# Substitutions in a nanobody designed against a Colwellia DUF3630 protein

The target is a DUF3630 domain-containing protein from Colwellia.

Target sequence: MLSKQHTINLISTIDNQITITFNTEWFQEDISTLSQLILSKIFHHQLKEKIIGADRENLRFTWQASEFLLNFDYYSQSCWVNAHDEVSQMTIPALHELLTASSSQ

Starting nanobody (the binder), numbered sequentially along the chain: QVQLVETGGGLVQPGGSLKLSCAASGSLGSLLVVGWYRQAPGKQRELVATMVLYPPRISEDSVKGRFTISRDNAKNTVYLQMNSLKPEDTAVYYCNALGRGRVRQEYWGQGTQVTVSS

A model of the two together, with the target as the first chain:
């Protein structure tokens, strides 16, 4: 019984922002694992920058020439993806569809 | 399953132009994104142009500036227009697509050789 194993519970898009929830409460030390769980679903992403703050961690990455932020706020237990710029906002629905697909057979 | 077939590669002189085609075996509406990648000998495969097919939009994005991606929905084909070609553009060019739907699916074509030489 692995009490610390996290899985993605729900992925939804609200106001062109992808909200991600996990099956159990998570902490700052879990963020590297959680980010890998999410980013591994994104074919050909490139991680560009990682900013670690007191309560938040932000990972900037590219996918299909668009730029995104993967964000964690551990106090609110929030995880979300938003576009880094206005042009990239148009790609959020495609990224959402990719993230909600199952792994290949 | 979607099959992708690239055509249009060949030998071209520096400064010339070439248009590559990527024909899909099914509707482009079954695809999420299409991209053109290239790989020169001894180098890693790199993205040179990409187009988001779903949801439909008009925007095009060319990573290399001299290359333009476009589509023809009636022919289920995506194109790469390459202008002002240079010897460093010599590579195998691959069409790549990600499928829409419940299962993440990636498709690659077999590649087409582009050689820029005098």
């Amino acid at each position: 019984m692995l009490s610390k194993q996290h899985t993605i519970n729900l992925i939804s898009t609200i106001d062109n922002q992808i909200t991600i929830t996990f099956n159990t409460e998570w902490f700052q030390e879990d963020i590297s694992t959680l980010s890998q769980l999410i980013l591994s679903k994104i074919f050909h992403h490139q991680l560009k920058e990682k900013i670690i703050g007191a309560d938040r961690e932000n990972l900037r990455f590219t996918w299909q020439a668009s730029e995104f932020l993967l964000n964690f706020d551990y106090y609110s237990q929030s995880c979300w993806v938003n576009a880094h710029d206005e042009v990239s906002q148009m790609t959020i629905p495609a990224l959402h569809e990719l993230l909600t697909a199952s792994s290949s057979q | 399953q979607v099959q992708l077939v690239e055509t249009g590669g060949g030998l071209v002189q520096p400064g010339g132009s070439l248009k590559l085609s990527c024909a899909a075996s099914g509707s482009l509406g079954s695809l999420l994104v299409v991209g053109w990648y290239r790989q020169a000998p001894g180098k890693q495969r790199e993205l040179v142009a990409t187009m988001v097919l779903y949801p439909p939009r008009i925007s095009e994005d060319s990573v290399k500036g001299r290359f333009t991606i476009s589509r023809d929905n009636a022919k289920n084909t995506v194109y790469l227009q390459m202008n002002s070609l240079k010897p460093e553009d010599t590579a195998v060019y691959y069409c790549n697509a990600l499928g829409r739907g419940r299962v993440r699916q990636e498709y690659w074509g077999q590649g087409t050789q582009v050689t820029v030489s005098s």

All structures and effects on binding here are computed predictions, untested by experiment.

## 1. R104Q

Problem: The binder's Arg104, in CDR3, lies against the target's Lys41, Phe43, Leu98, Ala101 and Ser102 and hydrogen-bonds to the backbone there. Is the R104Q mutant predicted to bind less well than the starting design, our first baseline?

Solution: Yes, less well, so the baseline stands. Glutamine keeps only the contacts with target Phe43 and Leu98. Arginine's reach and hydrogen bonds probably outweigh any repulsion from Lys41.

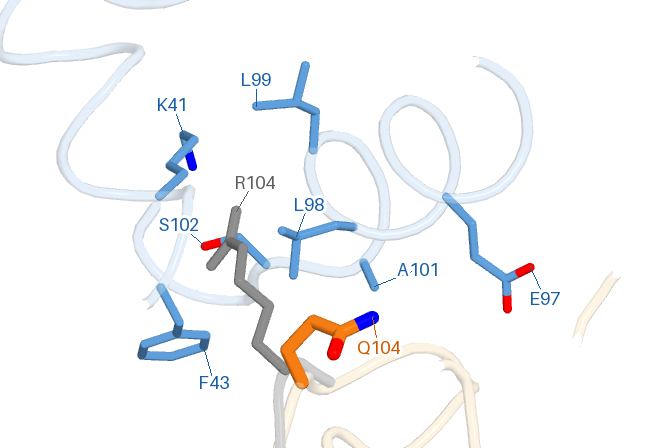
R104Q near target Lys41, Phe43 and Leu98, with the old side chain gray, the new one orange and target residues blue. Here and below, any dashes link polar atoms that lie close in one sampled model; the text goes by what most predictions agree on, which may be fewer bonds.

## 2. L32F and R100S

Problem: The binder's Leu32 (CDR1) rests on the target helix at Ala94, Glu97 and Leu98, and its Arg100 (CDR3) forms a salt bridge with Glu97. With L32F and R100S, is the binder predicted to become less sticky?

Solution: Yes, far less sticky, and both are dropped. The mutant cannot be placed reliably on the target. Crowding by phenylalanine or loss of the charge pair could be responsible.

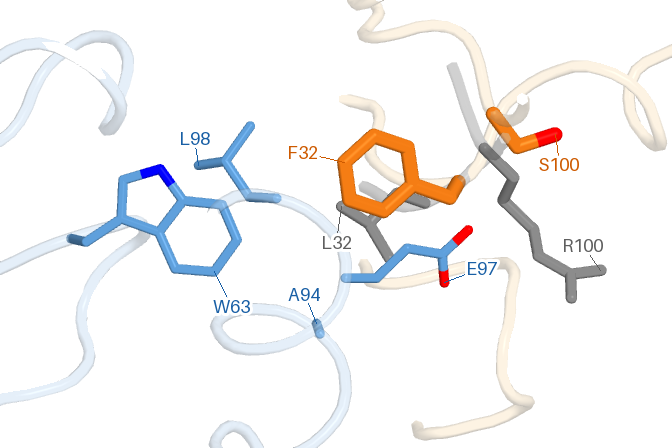
L32F and R100S with target Trp63, Ala94, Glu97 and Leu98.

## 3. V103N

Problem: The binder's Val103, in CDR3, touches Ser104 near the end of the target chain. If the binder carried V103N, would its predicted binding get stronger?

Solution: No, it would weaken greatly, so valine stays. No dependable binding arrangement emerges. The old contact hardly explains so large an effect; perhaps valine's branched, nonpolar side chain helps shape the loop.

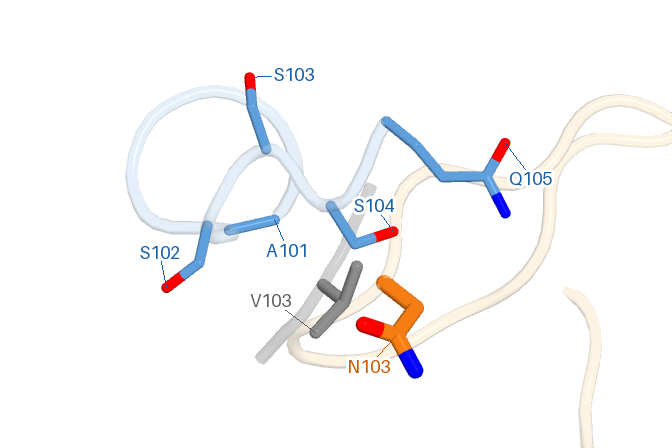
V103N beside target residues Ala101 to Gln105.

## 4. R100H and R102S

Problem: In CDR3, Arg100 pairs with target Glu97, while Arg102 makes a backbone-to-backbone hydrogen bond with target Ser102. What consequence do R100H and R102S have for predicted binding?

Solution: Almost none, and the baseline is kept. His100 makes no lasting contact, and a few other interactions lapse. The new serine preserves the backbone pairing and adds a hydrogen bond to target Ser102. Either the salt bridge is dispensable here or the serine compensates.

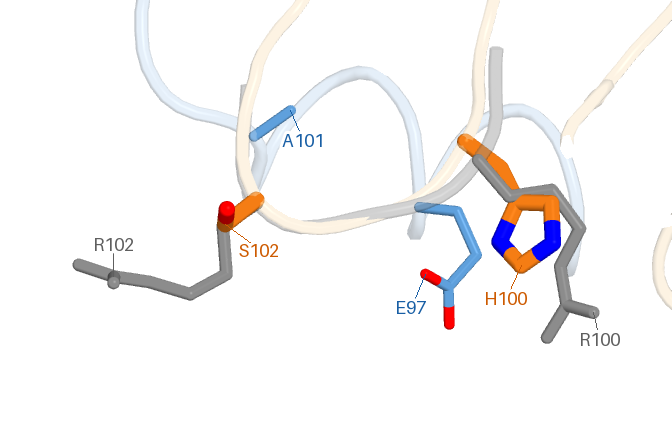
R100H and R102S with target Glu97 and Ala101.

## 5. L98I

Problem: The binder's Leu98, in CDR3, sits against a hydrophobic patch formed by the target's Phe43, Trp63 and Leu98. If we make L98I, do we lose predicted affinity?

Solution: No, we gain it, and this mutant becomes the baseline. Isoleucine keeps Phe43 and Trp63 but leaves target Leu98. Binder Arg104 gains hydrogen bonds to the backbone of target Lys41 and Leu99, although binder Arg57 and Glu106 lose some contact. Branching nearer the backbone may seat CDR3 more favorably.

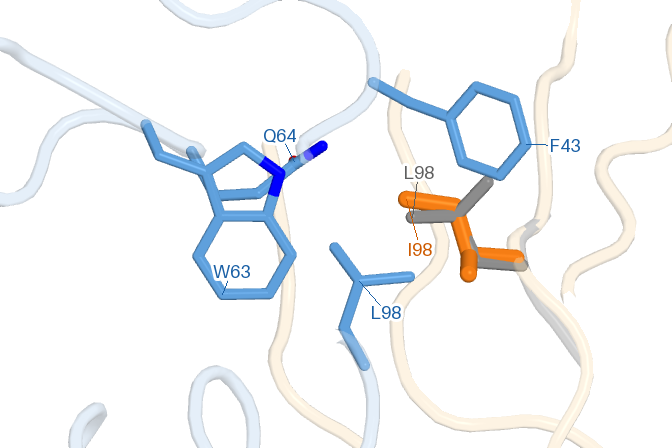
L98I with target Phe43, Trp63, Gln64 and Leu98.

## 6. V52I and P55L

Problem: In CDR2, Val52 only grazes target Thr91 and Ala94, and Pro55 lies against target Pro93. Are V52I and P55L expected to increase affinity?

Solution: Yes, an increase is expected, and both join the baseline. Ile52 reaches target Trp63, Gln64 and Thr91, while Leu55 meets Met90. Binder Tyr37 gains a hydrogen bond to target Gln64 and binder Arg57 one to the Ala65 backbone, though some contacts elsewhere fade. The larger nonpolar side chains plausibly fill spare room, but neither can be credited alone.

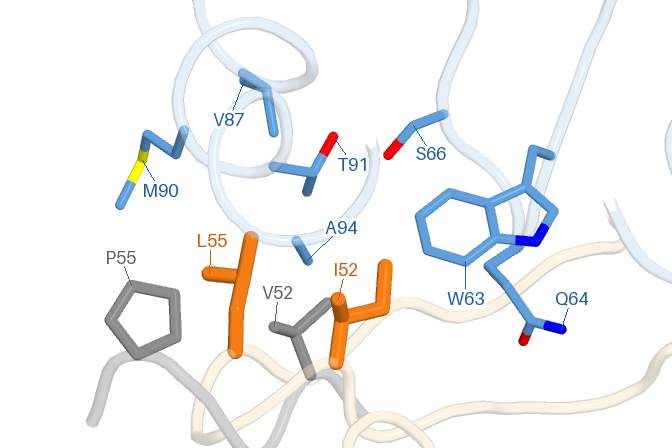
V52I and P55L with target Trp63, Gln64, Met90 and Thr91.

## 7. V103D

Problem: The binder's Val103 now just brushes target Ala101, Ser102 and Ser104. Is the V103D mutant predicted to bind less well than the baseline?

Solution: Yes, less well, so it is set aside. Aspartate finds no stable partner, and the flanking Arg102 and Arg104 lose their backbone pairing with target Ser102. Together with V103N, this suggests that small polar side chains here unsettle the loop.

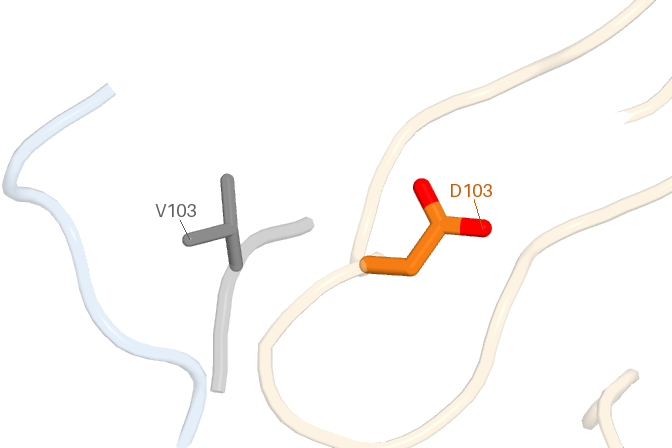
V103D, with the old binder laid onto the new pose and no target residue close enough to draw.

## 8. V33A and Y54R

Problem: The binder's Val33 (CDR1) lies against target Trp63 and Gln64, while Tyr54 (CDR2) has no consistent contact. With V33A and Y54R, is the binder predicted to become less sticky?

Solution: No, about equally sticky, and neither is adopted. Ala33 only skims Gln64, and Arg54 finds no partner. Binder Leu32 now reaches Trp63, which may make up for the smaller neighbor.

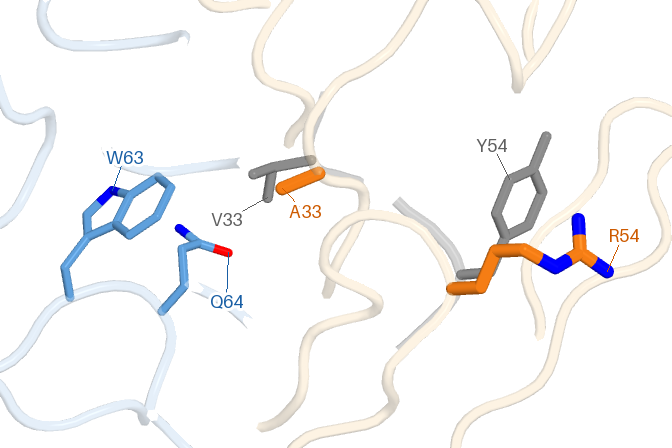
V33A and Y54R with target Trp63 and Gln64.

## 9. R100A and R104Q

Problem: The binder's Arg100 forms its salt bridge with target Glu97, and Arg104 spans target Lys41, Phe43, Leu98, Ala101 and Ser103. If the binder carried R100A and R104Q, would its predicted binding get stronger?

Solution: No, it would weaken sharply, and the baseline holds. Ala100 scarcely reaches Glu97. Gln104 still hydrogen-bonds to the target backbone and touches Phe43, Leu98 and Ala101, but covers less ground. R104Q was unfavorable alone, and losing the salt bridge may compound that.

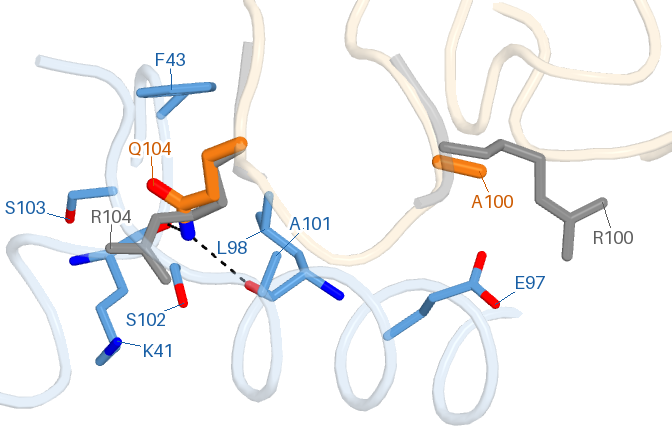
R100A and R104Q with target Lys41, Phe43, Glu97 and Leu98.

## 10. R57Y and S59G

Problem: In CDR2, Arg57 lies along target Ala65 and Val87 and hydrogen-bonds to Ser66 and the Ala65 backbone. Binder Ser59 is in faint contact with Ala65. What consequence do R57Y and S59G have for predicted binding?

Solution: It becomes weaker, so both are discarded. Tyr57 rests on target Val87 and Thr91 without those hydrogen bonds, Gly59 stays peripheral, and binder Leu32 loses target Leu98. The ring may fit poorly, or glycine may loosen the loop.

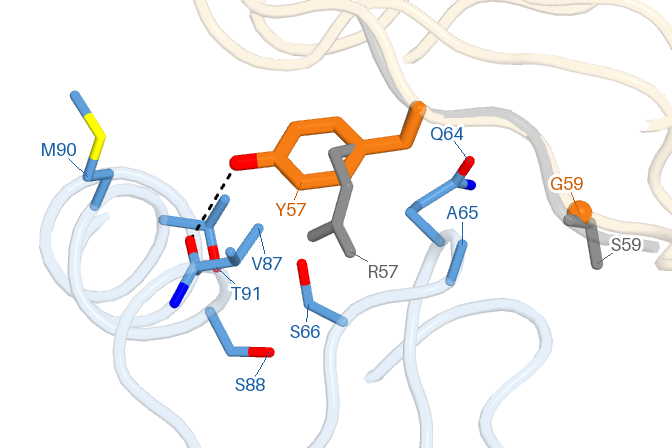
R57Y and S59G with target Ala65, Ser66, Val87 and Thr91.

## 11. L53G and Q105E

Problem: The binder's Leu53 (CDR2) grazes target Ala94, and its Gln105 (CDR3) grazes target Phe43. If we make L53G and Q105E, do we lose predicted affinity?

Solution: No, we gain it, and the pair enters the baseline. The contacts do not explain why: Gly53 has no steady partner, Glu105 remains marginal, and binder Ile52 loses target Trp63. Glycine might relieve strain in CDR2, or glutamate might temper the arginine-rich CDR3.

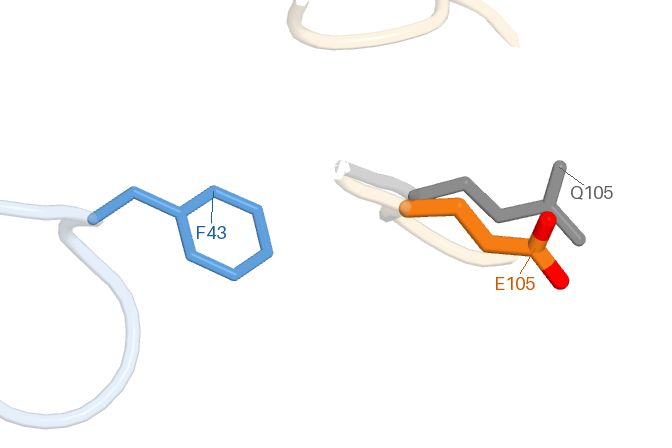
Q105E beside target Phe43.

## 12. P56A and E105S

Problem: The binder's Pro56 (CDR2) has no regular contact with the target, and Glu105 only brushes target Phe43. Are P56A and E105S expected to increase affinity?

Solution: No, little change is expected, and the baseline remains. Ala56 also lacks a partner, and Ser105 brushes Phe43 as before. A negative charge at 105 therefore seems unnecessary, at least alongside P56A.

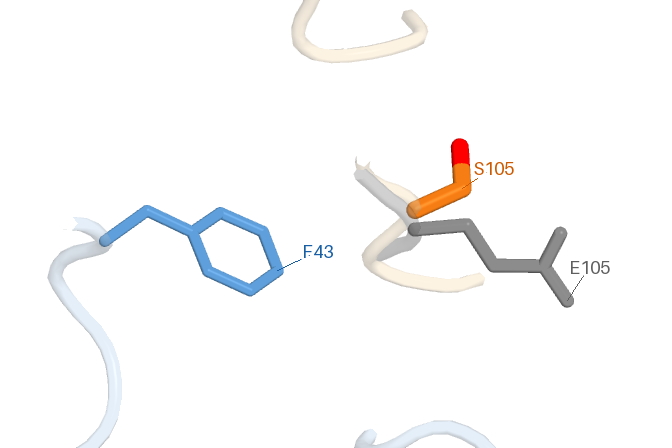
E105S beside target Phe43.

## 13. I98L and R104G

Problem: The binder's Ile98 touches target Phe43. Its Arg104 covers target Lys41, Phe43, Leu98, Ala101 and Ser102 and hydrogen-bonds to the Leu98 backbone. Is the mutant with I98L and R104G predicted to bind less well than the baseline?

Solution: Yes, less well, so neither is kept. Leucine still meets Phe43, but glycine gives up nearly everything arginine touched. Both substitutions probably contribute, since one reverses an earlier gain and the other vacates a broad contact.

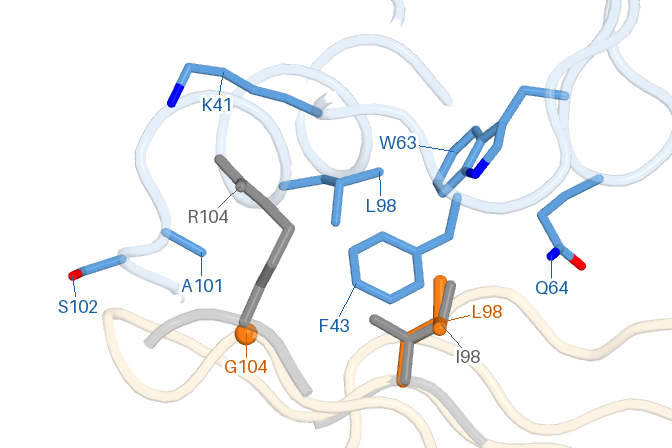
I98L and R104G with target Lys41, Phe43, Trp63 and Leu98.

## 14. R57L

Problem: The binder's Arg57 touches target Ala65 and Val87, with hydrogen bonds to Ser66 and the Ala65 backbone. With R57L alone, is the binder predicted to become less sticky?

Solution: No, roughly as sticky, and the baseline keeps arginine. Leucine retains only the packing against Ala65, and binder Tyr37 loses target His44. Arginine's hydrogen bonds apparently add little net benefit, perhaps because water competes for them.

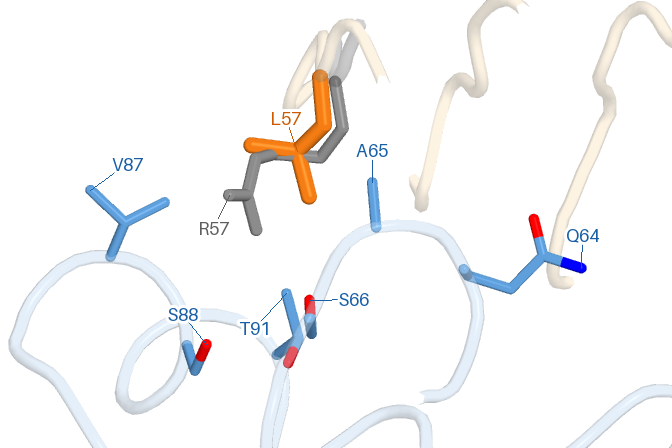
R57L with target Ala65, Ser66 and Val87.

## 15. R57M and R104Q

Problem: The binder's Arg57 engages target Ala65, Ser66 and Val87, while Arg104 stretches from target Lys41 and Phe43 to the helix around Leu98. If the binder carried R57M and R104Q, would its predicted binding get stronger?

Solution: No, it would weaken, and both are rejected. Met57 keeps Ala65 and Val87 without hydrogen bonds. Gln104 loses target Lys41 and the bond to the Leu98 backbone, and binder Tyr37 loses its bond to target Gln64. R104Q is the likelier cause, given its effect alone and the tolerance of leucine at 57.

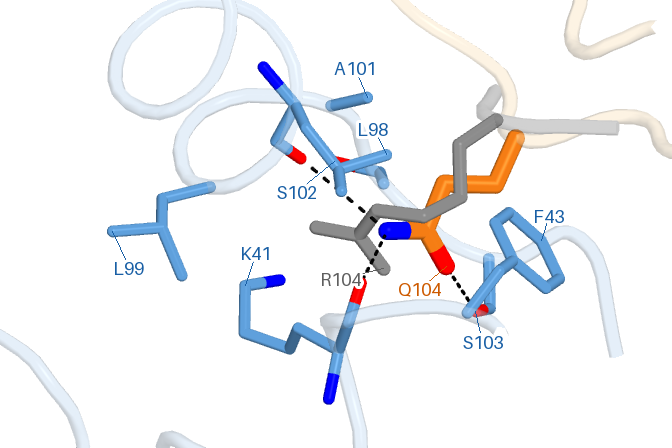
R104Q with target Lys41, Phe43, Leu98 and Ala101.

## 16. R57T and R102G

Problem: The binder's Arg57 contacts target Ala65, Ser66 and Val87, whereas Arg102 now only skims target Ala101 and Ser102. What consequence do R57T and R102G have for predicted binding?

Solution: It becomes much weaker, so the baseline is unchanged. Thr57 keeps only Ala65, and Gly102 makes glancing contacts. Binder Val103 moves against target Phe43, while Arg104 loses both Phe43 and Lys41. Glycine may let CDR3 rearrange and displace Arg104, though a role for threonine cannot be excluded.

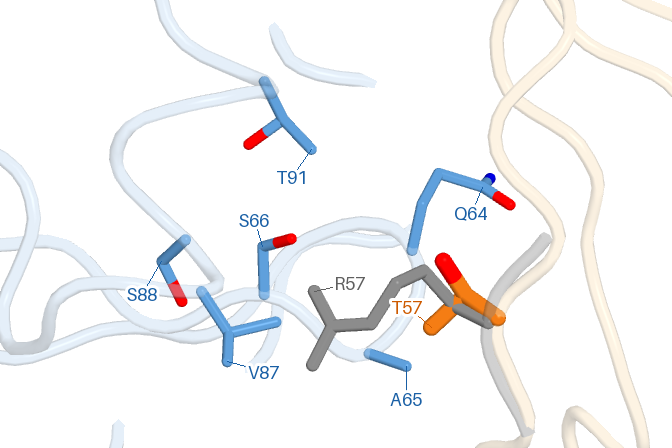
R57T with target Ala65, Ser66 and Val87.

## The best design

Mutant 11 is the best overall, carrying V52I, L53G, P55L, L98I and Q105E. It is predicted to bind far better than the starting design, and its interface is modelled with confidence.

Final sequence: QVQLVETGGGLVQPGGSLKLSCAASGSLGSLLVVGWYRQAPGKQRELVATMIGYLPRISEDSVKGRFTISRDNAKNTVYLQMNSLKPEDTAVYYCNAIGRGRVREEYWGQGTQVTVSS

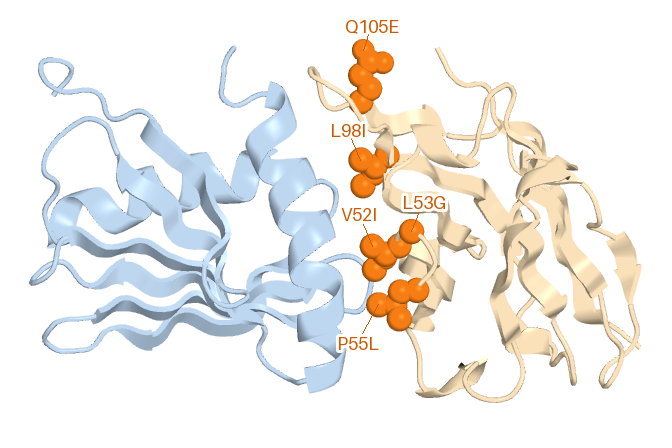
The final complex, with the target pale blue, the binder pale orange and side chains that differ from the start as orange spheres.

## What this target wants from a binder

The predictions favor arginine at binder position 104, long enough to cover target Lys41, Phe43 and the helix around Leu98 while hydrogen-bonding to its backbone. They prefer isoleucine to leucine at 98, against target Phe43, and valine to polar residues at 103. In CDR2 they favor Ile52 with Leu55, nonpolar side chains facing target Gln64, Thr91 and Met90. Gly53 with Glu105 is also favored, for unclear reasons.

Binder Leu32 and Arg100 meet the target helix at Glu97, although the salt bridge is not always needed. Binder Tyr37, Leu47 and Thr50 surround target Gln64, and Glu106 and Trp108 meet His44; these residues are never varied, so their importance is inferred from contacts alone. Position 57 accepts arginine or leucine, and 33, 54, 56 and 105 appear tolerant in the pairs tried.

The predictions argue against shortening Arg104 or placing asparagine or aspartate at 103. They also disfavor L32F with R100S, R57Y with S59G, and R57T with R102G, without showing which member of each pair is responsible.